A lone phenylalanine, carried on a helix next to a glutamate, marks the site considered here on a DUF86 domain-containing protein from Paraburkholderia. The binder is a nanobody (VHH), and residues are numbered sequentially along each chain, not by an antibody scheme.

Target sequence: MRKKDLRTVDYVEHMLEAIRRIFEYTATLSWAQFEATSIVIDAVVRNFEVIGEAARNVMLEDPEFVAAHPEIPWQTVYGTRNRISHGYYAINTEVIWQTIQHDLHELQSALLQLKP

Starting design: EVQLVESGGGLVQAGGSLRLFCAASGFTFRPYAMAWLRQAPGKRREWVADINRLGTTRYADSVKDRFTISRDNAKNTVSLQMNSLKPEDTAIYFCARRLLVVIYLDGDYEEQYDYWGQGTQVTVSS

Modelled complex:
Amino acid sequence: MRKKDLRTVDYVEHMLEAIRRIFEYTATLSWAQFEATSIVIDAVVRNFEVIGEAARNVMLEDPEFVAAHPEIPWQTVYGTRNRISHGYYAINTEVIWQTIQHDLHELQSALLQLKP
Amino acid sequence: EVQLVESGGGLVQAGGSLRLFCAASGFTFRPYAMAWLRQAPGKRREWVADINRLGTTRYADSVKDRFTISRDNAKNTVSLQMNSLKPEDTAIYFCARRLLVVIYLDGDYEEQYDYWGQGTQVTVSS
């Protein structure tokens, strides 16, 4: 196990923990409840940012691992630079909800199968 | 490297049909949502349609019921069937790969996409 394998494992674990938190926060909610509950939306957004940052760190620090795992969409989150440029006025709540309901479980499963 | 290559554009009379194709390479295709956008002369690019990994489709109001987006995960292709074409459909059509999660609603829809094709010209004559 290379030294950067340990850092890659840490980043993948950060992604997995963030996913677990997103599911925990939303597990009992309908779309209408999610849309209406700004504190949950903010917490979910924060955890998606953790996922994106961790994935970016793997891409920067372990490109061989990224190349070995093309099944993972390593570019997962809309970039933070654009957030600053366009302000923070509207969260894409519907796309976030659809991602939670339809895509996030597959990402979690793929991350659980990684062997750094 | 990621490549998206569009084809199938051309000249067609109003009321006619065209089918556009987008060939994707250099990445694992299946998990990504894919989109078609278009740019008419002197205008900014506008979203036309998208399709997520599960095959769920969305369409701009201006093309709804006339255009059909589809994907073939085995061949790494996205298609756009365009029926009942109008002169206002004249544009360069671009295939684009959407990021998995787009957190913020903003007017700059181009930032939702990290790779774009070169585009294919569609010209609809009256």

All structures and outcomes are computed predictions, untested by experiment. Each variant is made from, and compared with, the current lead. Initially this is the starting design, which cannot be placed reliably on the target.

The modeled complex suggests that L100→K, in CDR3, loosens binding relative to the starting design. A charged side chain replaces a hydrophobic one, but neither design docks reliably, so contacts cannot explain the loss.

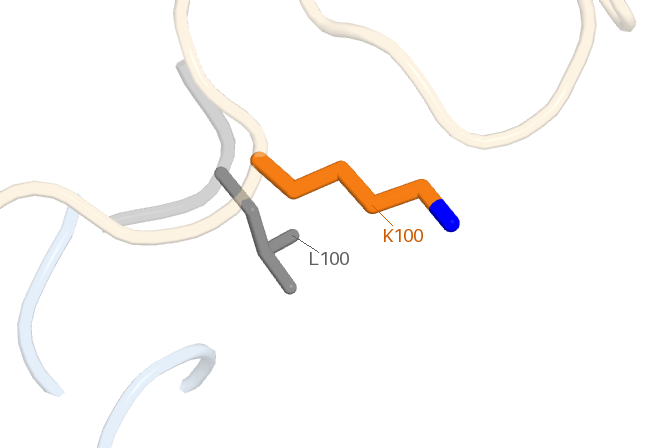
The L100→K change, with no target residue near enough to draw; close-ups show old side chains in gray, new ones in orange and target residues in blue. Here and below, any dashes link polar atoms that lie close in one sampled model; the discussion ignores those that don't recur across predictions.

The variant with L100→Q and E111→M, both in CDR3, has lower predicted affinity than the starting design. Its placement is also uncertain. Two polar replacements now hint that position 100 prefers a hydrophobic residue, although M111 may contribute here.

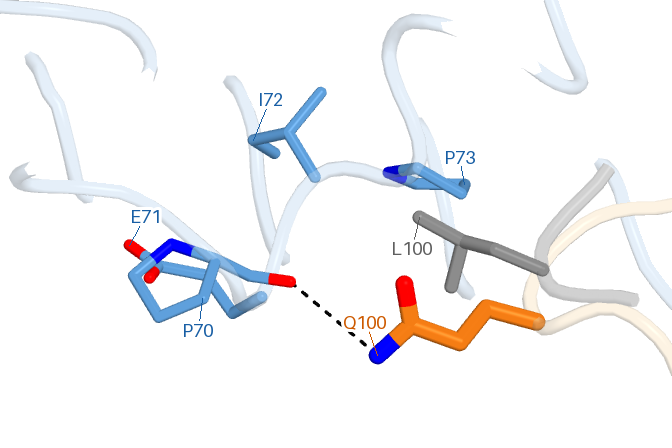
The L100→Q change near target P70, E71, I72 and P73.

Swapping in D106→I and E111→K is expected to give a weaker binder. CDR3 loses two acidic groups and gains a basic one, but without a dependable pose the cause remains open. The starting design stays the lead.

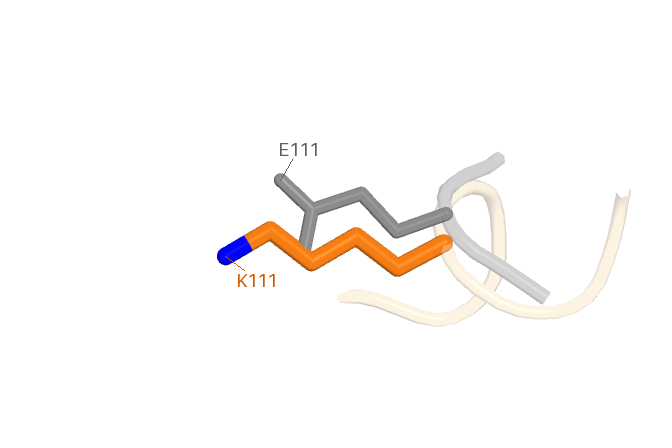
The E111→K change, with no target residue close enough to show.

Modeling suggests that T28→H in CDR1 and Y104→L in CDR3 leave binding about the same. Binder H28 rests against target P70, while binder L104 touches target V95 and forms a backbone hydrogen bond with target N92. These contacts bring no evident advantage, and neither change is kept.

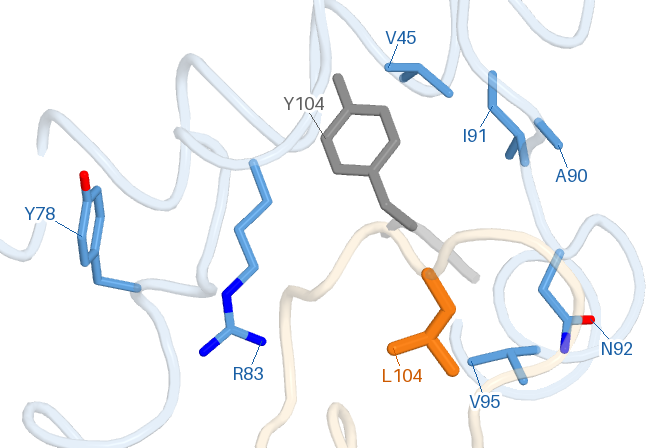
The Y104→L change among target V45, A90, I91, N92 and V95.

Predicted affinity with N52→G and V101→L is far higher than that of the starting design. In CDR3, L101 settles against target F48, I51 and V77, and its backbone hydrogen bonds to target V77 and N82. G52, in CDR2, makes no lasting contact. Leucine plausibly reaches further into this hydrophobic cluster than valine, while glycine may give CDR2 room, but their contributions cannot be separated. This variant becomes the current lead.

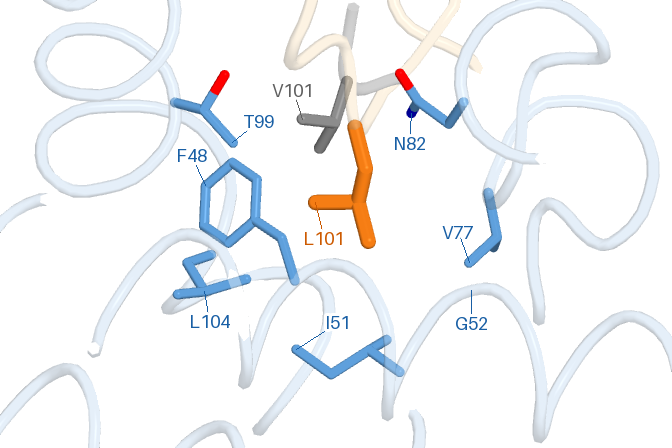
The V101→L change beside target F48, I51, V77 and N82.

Introducing P31→L and T56→N is predicted to make the nanobody a much weaker binder. In the lead, P31 of CDR1 lies against target E71, I72 and P73, whereas T56 of CDR2 has no consistent partner. The variant loses a reliable pose, perhaps because the compact, rigid proline suits this target loop better than leucine, though N56 could also matter.

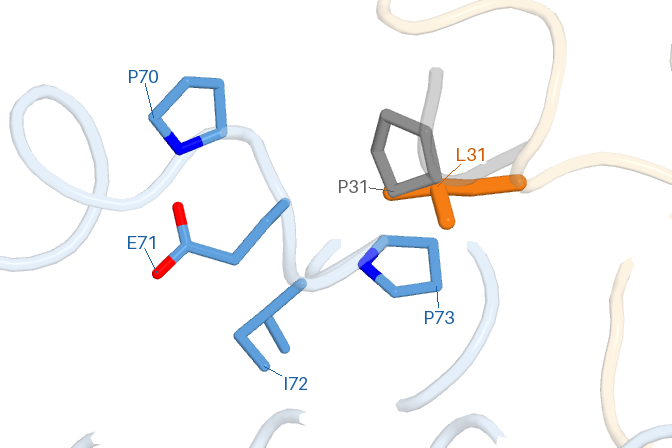
The P31→L change beside target P70, E71, I72 and P73.

The modeled complex indicates that T28→P with I103→V tightens binding. Binder P28 touches target P70, as threonine does. Binder V103 retains isoleucine's packing against target F48 and V45 and its backbone hydrogen bond with N92, but gives up contacts with target N82 and I91. The contacts alone do not explain the gain; proline might stiffen CDR1, or valine might fit more easily. Both changes enter the current lead.

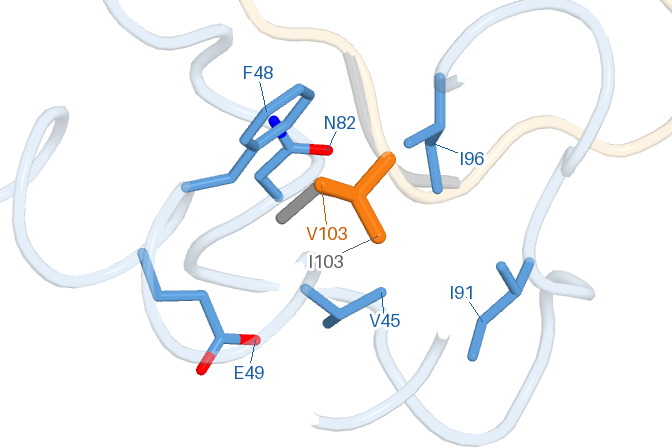
The I103→V change near target V45, F48, N82 and I91.

The variant carrying Y104→H and L105→V has far lower computed affinity than the current lead. Binder Y104 lies against target N82, Y89 and I91, with a backbone hydrogen bond to N82, whereas H104 only grazes target N92. Binder L105 pairs its backbone with that of target A90 and touches N92, whereas V105 holds no stable contact. Binder Y32 gains a hydrogen bond to the target W74 backbone, but binder L101 and D106 lose target V77 and Y89, respectively, suggesting that the smaller side chains unseat this stretch of CDR3.

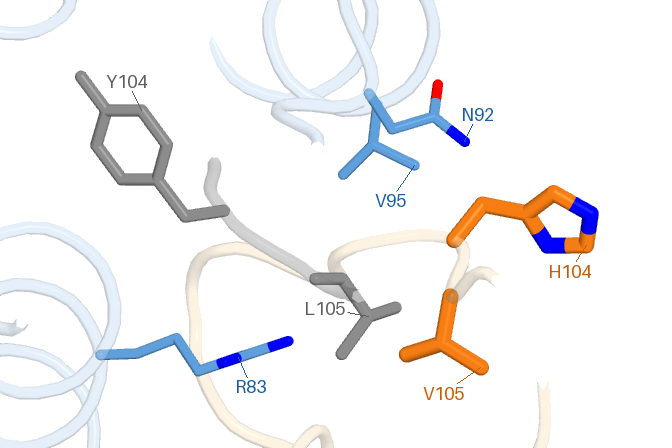
The Y104→H and L105→V changes with target R83, N92 and V95.

Substituting F27→I and D106→N is expected to leave a much weaker binder. Binder F27 brushes target Q75, a contact I27 does not sustain. Binder D106 rests on target Y89, while N106 scarcely reaches target N82. Elsewhere, binder R53 gains packing against target E106, but binder P28 loses target P70, and binder R97 loses target Q75 and T76. One or both replaced residues may therefore help hold the loops in position.

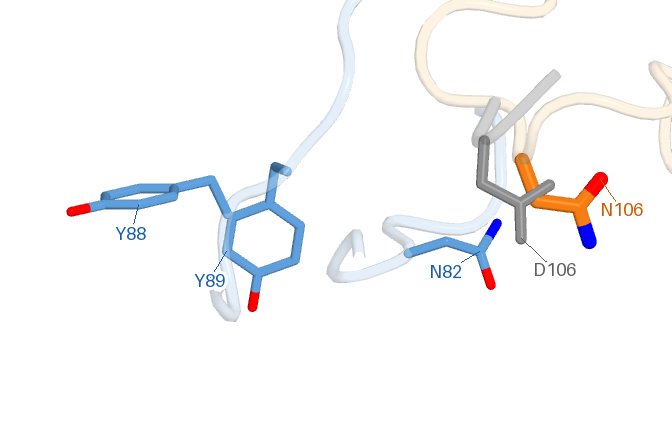
The D106→N change near target N82, Y88 and Y89.

Modeling indicates that R98→Q with Y104→N greatly loosens binding. In the lead, binder R98 forms a salt bridge with target D103, and binder Y104 lies against target N82, Y89 and I91. Neutral amides supply neither the charge nor the broad ring, and either loss could explain why the variant has no dependable placement.

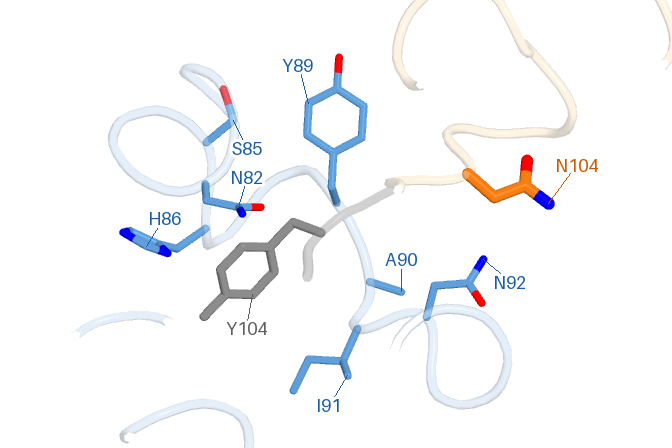
The Y104→N change among target N82, H86, Y89 and I91.

The predicted affinity of the R53→F variant far exceeds that of the current lead. In CDR2, R53 offers only a backbone hydrogen bond to target E106. F53 keeps that bond and nestles against target P73, E106, L107 and A110, a largely nonpolar patch that probably suits a ring better than a charged group. The backbones of binder G55 and T56 now also bond to E106. In CDR1, R30 gains target E71, while P28 loses target P70 and P31 loses target E71 and I72. This single change is carried forward into the current lead.

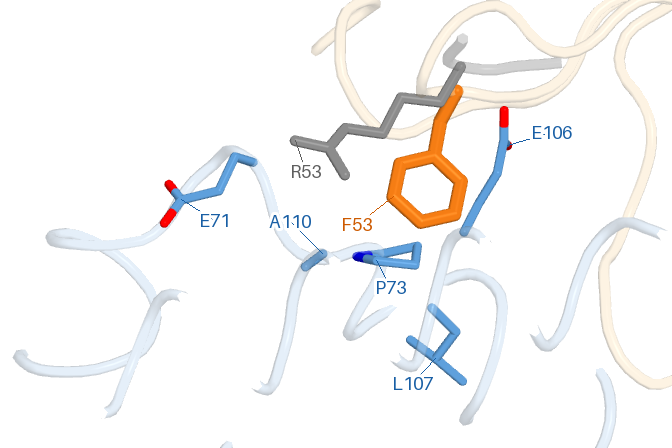
The R53→F change with target E71, P73, E106, L107 and A110.

Swapping in G52→A and L101→D is predicted to yield a far weaker binder. In the lead, binder G52 just brushes target E106, and binder L101 sits against target F48, I51 and V77. The variant cannot be placed reliably. Burying a carboxylate in that hydrophobic cluster is a likely cost, although the added methyl group at position 52 is not tested separately.

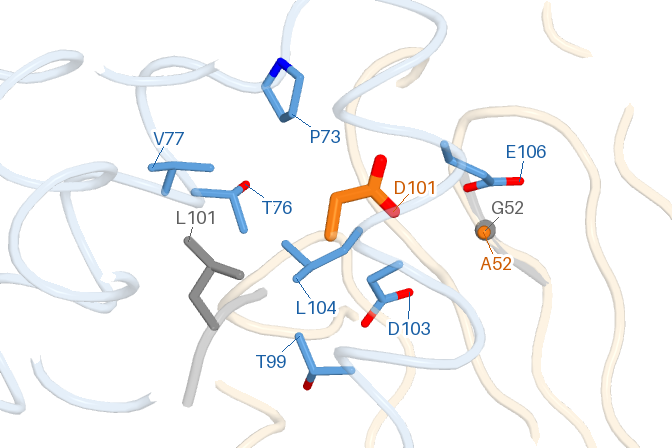
The L101→D and G52→A changes with target P73, V77, D103 and E106.

The modeled complex suggests that L54→N, in CDR2, sharply loosens binding. Both residues touch target E106 and hydrogen bond to it through the backbone, and binder L101 even gains contacts with target T80 and L104. The contacts therefore do not account for the loss.

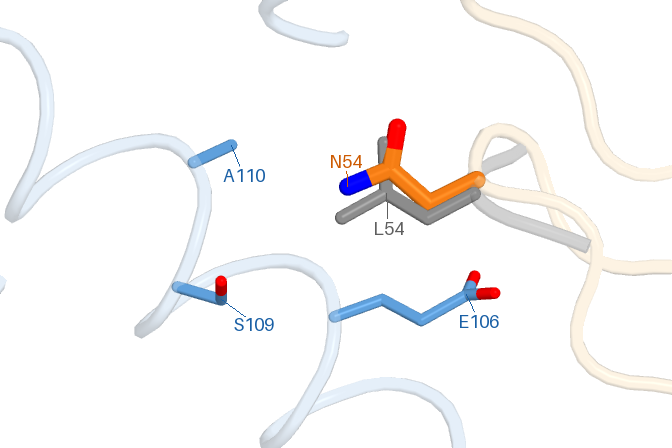
The L54→N change beside target E106, S109 and A110.

With V103→E and Y104→W, computed affinity is lower than that of the current lead. Binder E103 keeps valine's contact with target V45 but loses target F48 and the backbone bond with N92. It forms a salt bridge with target R83, yet also approaches the like charge of target E49. Binder W104 trades tyrosine's contact with target I91 for N82, R83 and H86. Repulsion and lost hydrophobic packing may outweigh the new contacts.

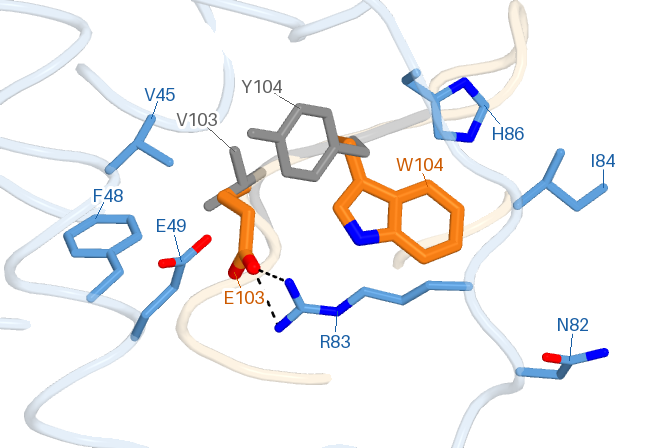
The V103→E and Y104→W changes among target V45, F48, E49, R83 and H86.

Combining L54→N with R98→Y is expected to leave a much weaker binder. The lead's L54 contacts target E106 and its R98 pairs with target D103, whereas the variant has no reliable pose. Tyrosine cannot form that salt bridge, but L54→N is already very costly alone, so the share due to position 98 is unknown.

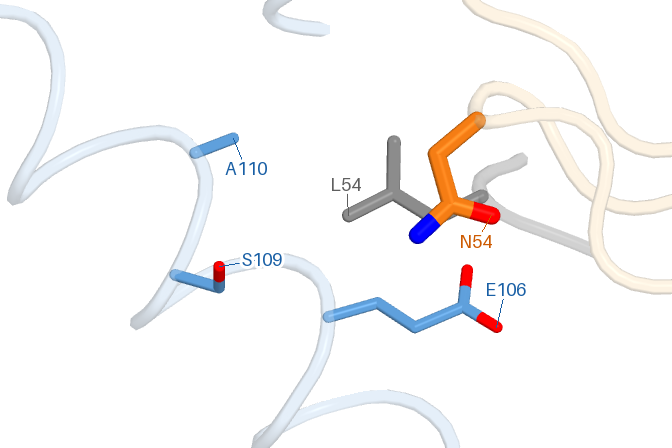
The L54→N change in this pair, with target E106, S109 and A110.

Modeling suggests that F53→R with L54→N loosens binding relative to the current lead. Binder R53 still touches target E106 and bonds to the target E71 backbone, but lacks the ring's contacts with target P73, L107 and A110. Binder N54, like leucine, touches and bonds to E106, while the backbone bonds from binder G55 and T56 disappear and CDR1 regains its earlier contacts. The loss is smaller than with L54→N alone, so the two effects apparently do not add.

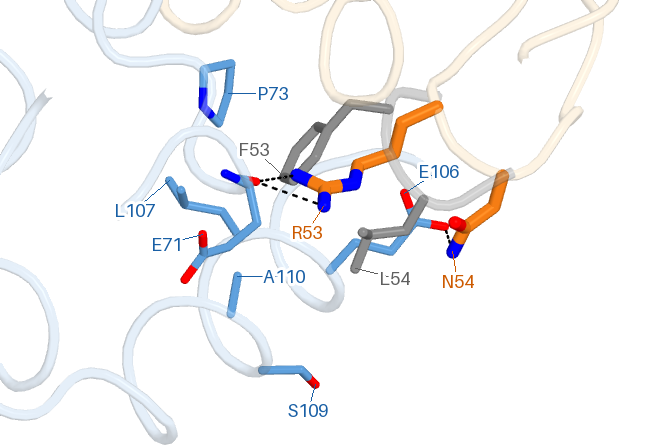
The F53→R and L54→N changes with target E71, P73, E106, L107 and A110.

The best design overall carries T28→P, N52→G, R53→F, V101→L and I103→V. It has a confidently modeled interface and is predicted to bind far more tightly than the starting design.

Final design: EVQLVESGGGLVQAGGSLRLFCAASGFPFRPYAMAWLRQAPGKRREWVADIGFLGTTRYADSVKDRFTISRDNAKNTVSLQMNSLKPEDTAIYFCARRLLLVVYLDGDYEEQYDYWGQGTQVTVSS

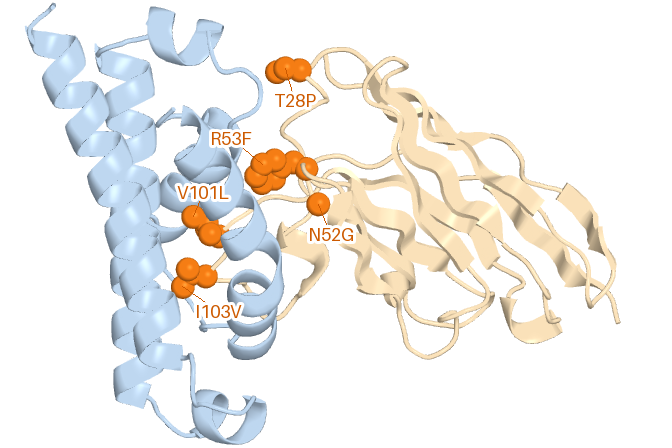
The whole final complex, with the target in pale blue, the binder in pale orange and side chains that differ from the start as orange spheres.

The predictions favor a binder that covers two hydrophobic patches on this target. In CDR3, aliphatic L101 and V103 meet the cluster of target V45, F48, I51 and V77. In CDR2, aromatic F53 covers target P73, L107 and A110, the only gain traced to a single change. Between them, binder L100 lies against target P73, T76 and V77, with the compact P31 of CDR1 also on P73.

Around these patches, the favored design has backbone hydrogen bonds from binder positions 53 to 56 to target E106, leucine at 54, and a positive R98 opposite target D103. Binder Y104 rests on target I91, while the backbones of its neighbors V103 and L105 pair with target N92 and A90. The predictions disfavor lysine at binder position 100, arginine at 53 and asparagine at 54. On the less direct evidence of paired changes, they also argue against acidic residues at 101 or 103, a neutral residue at 98, shrinking 104 and 105 together, and replacing binder F27, P31 or D106.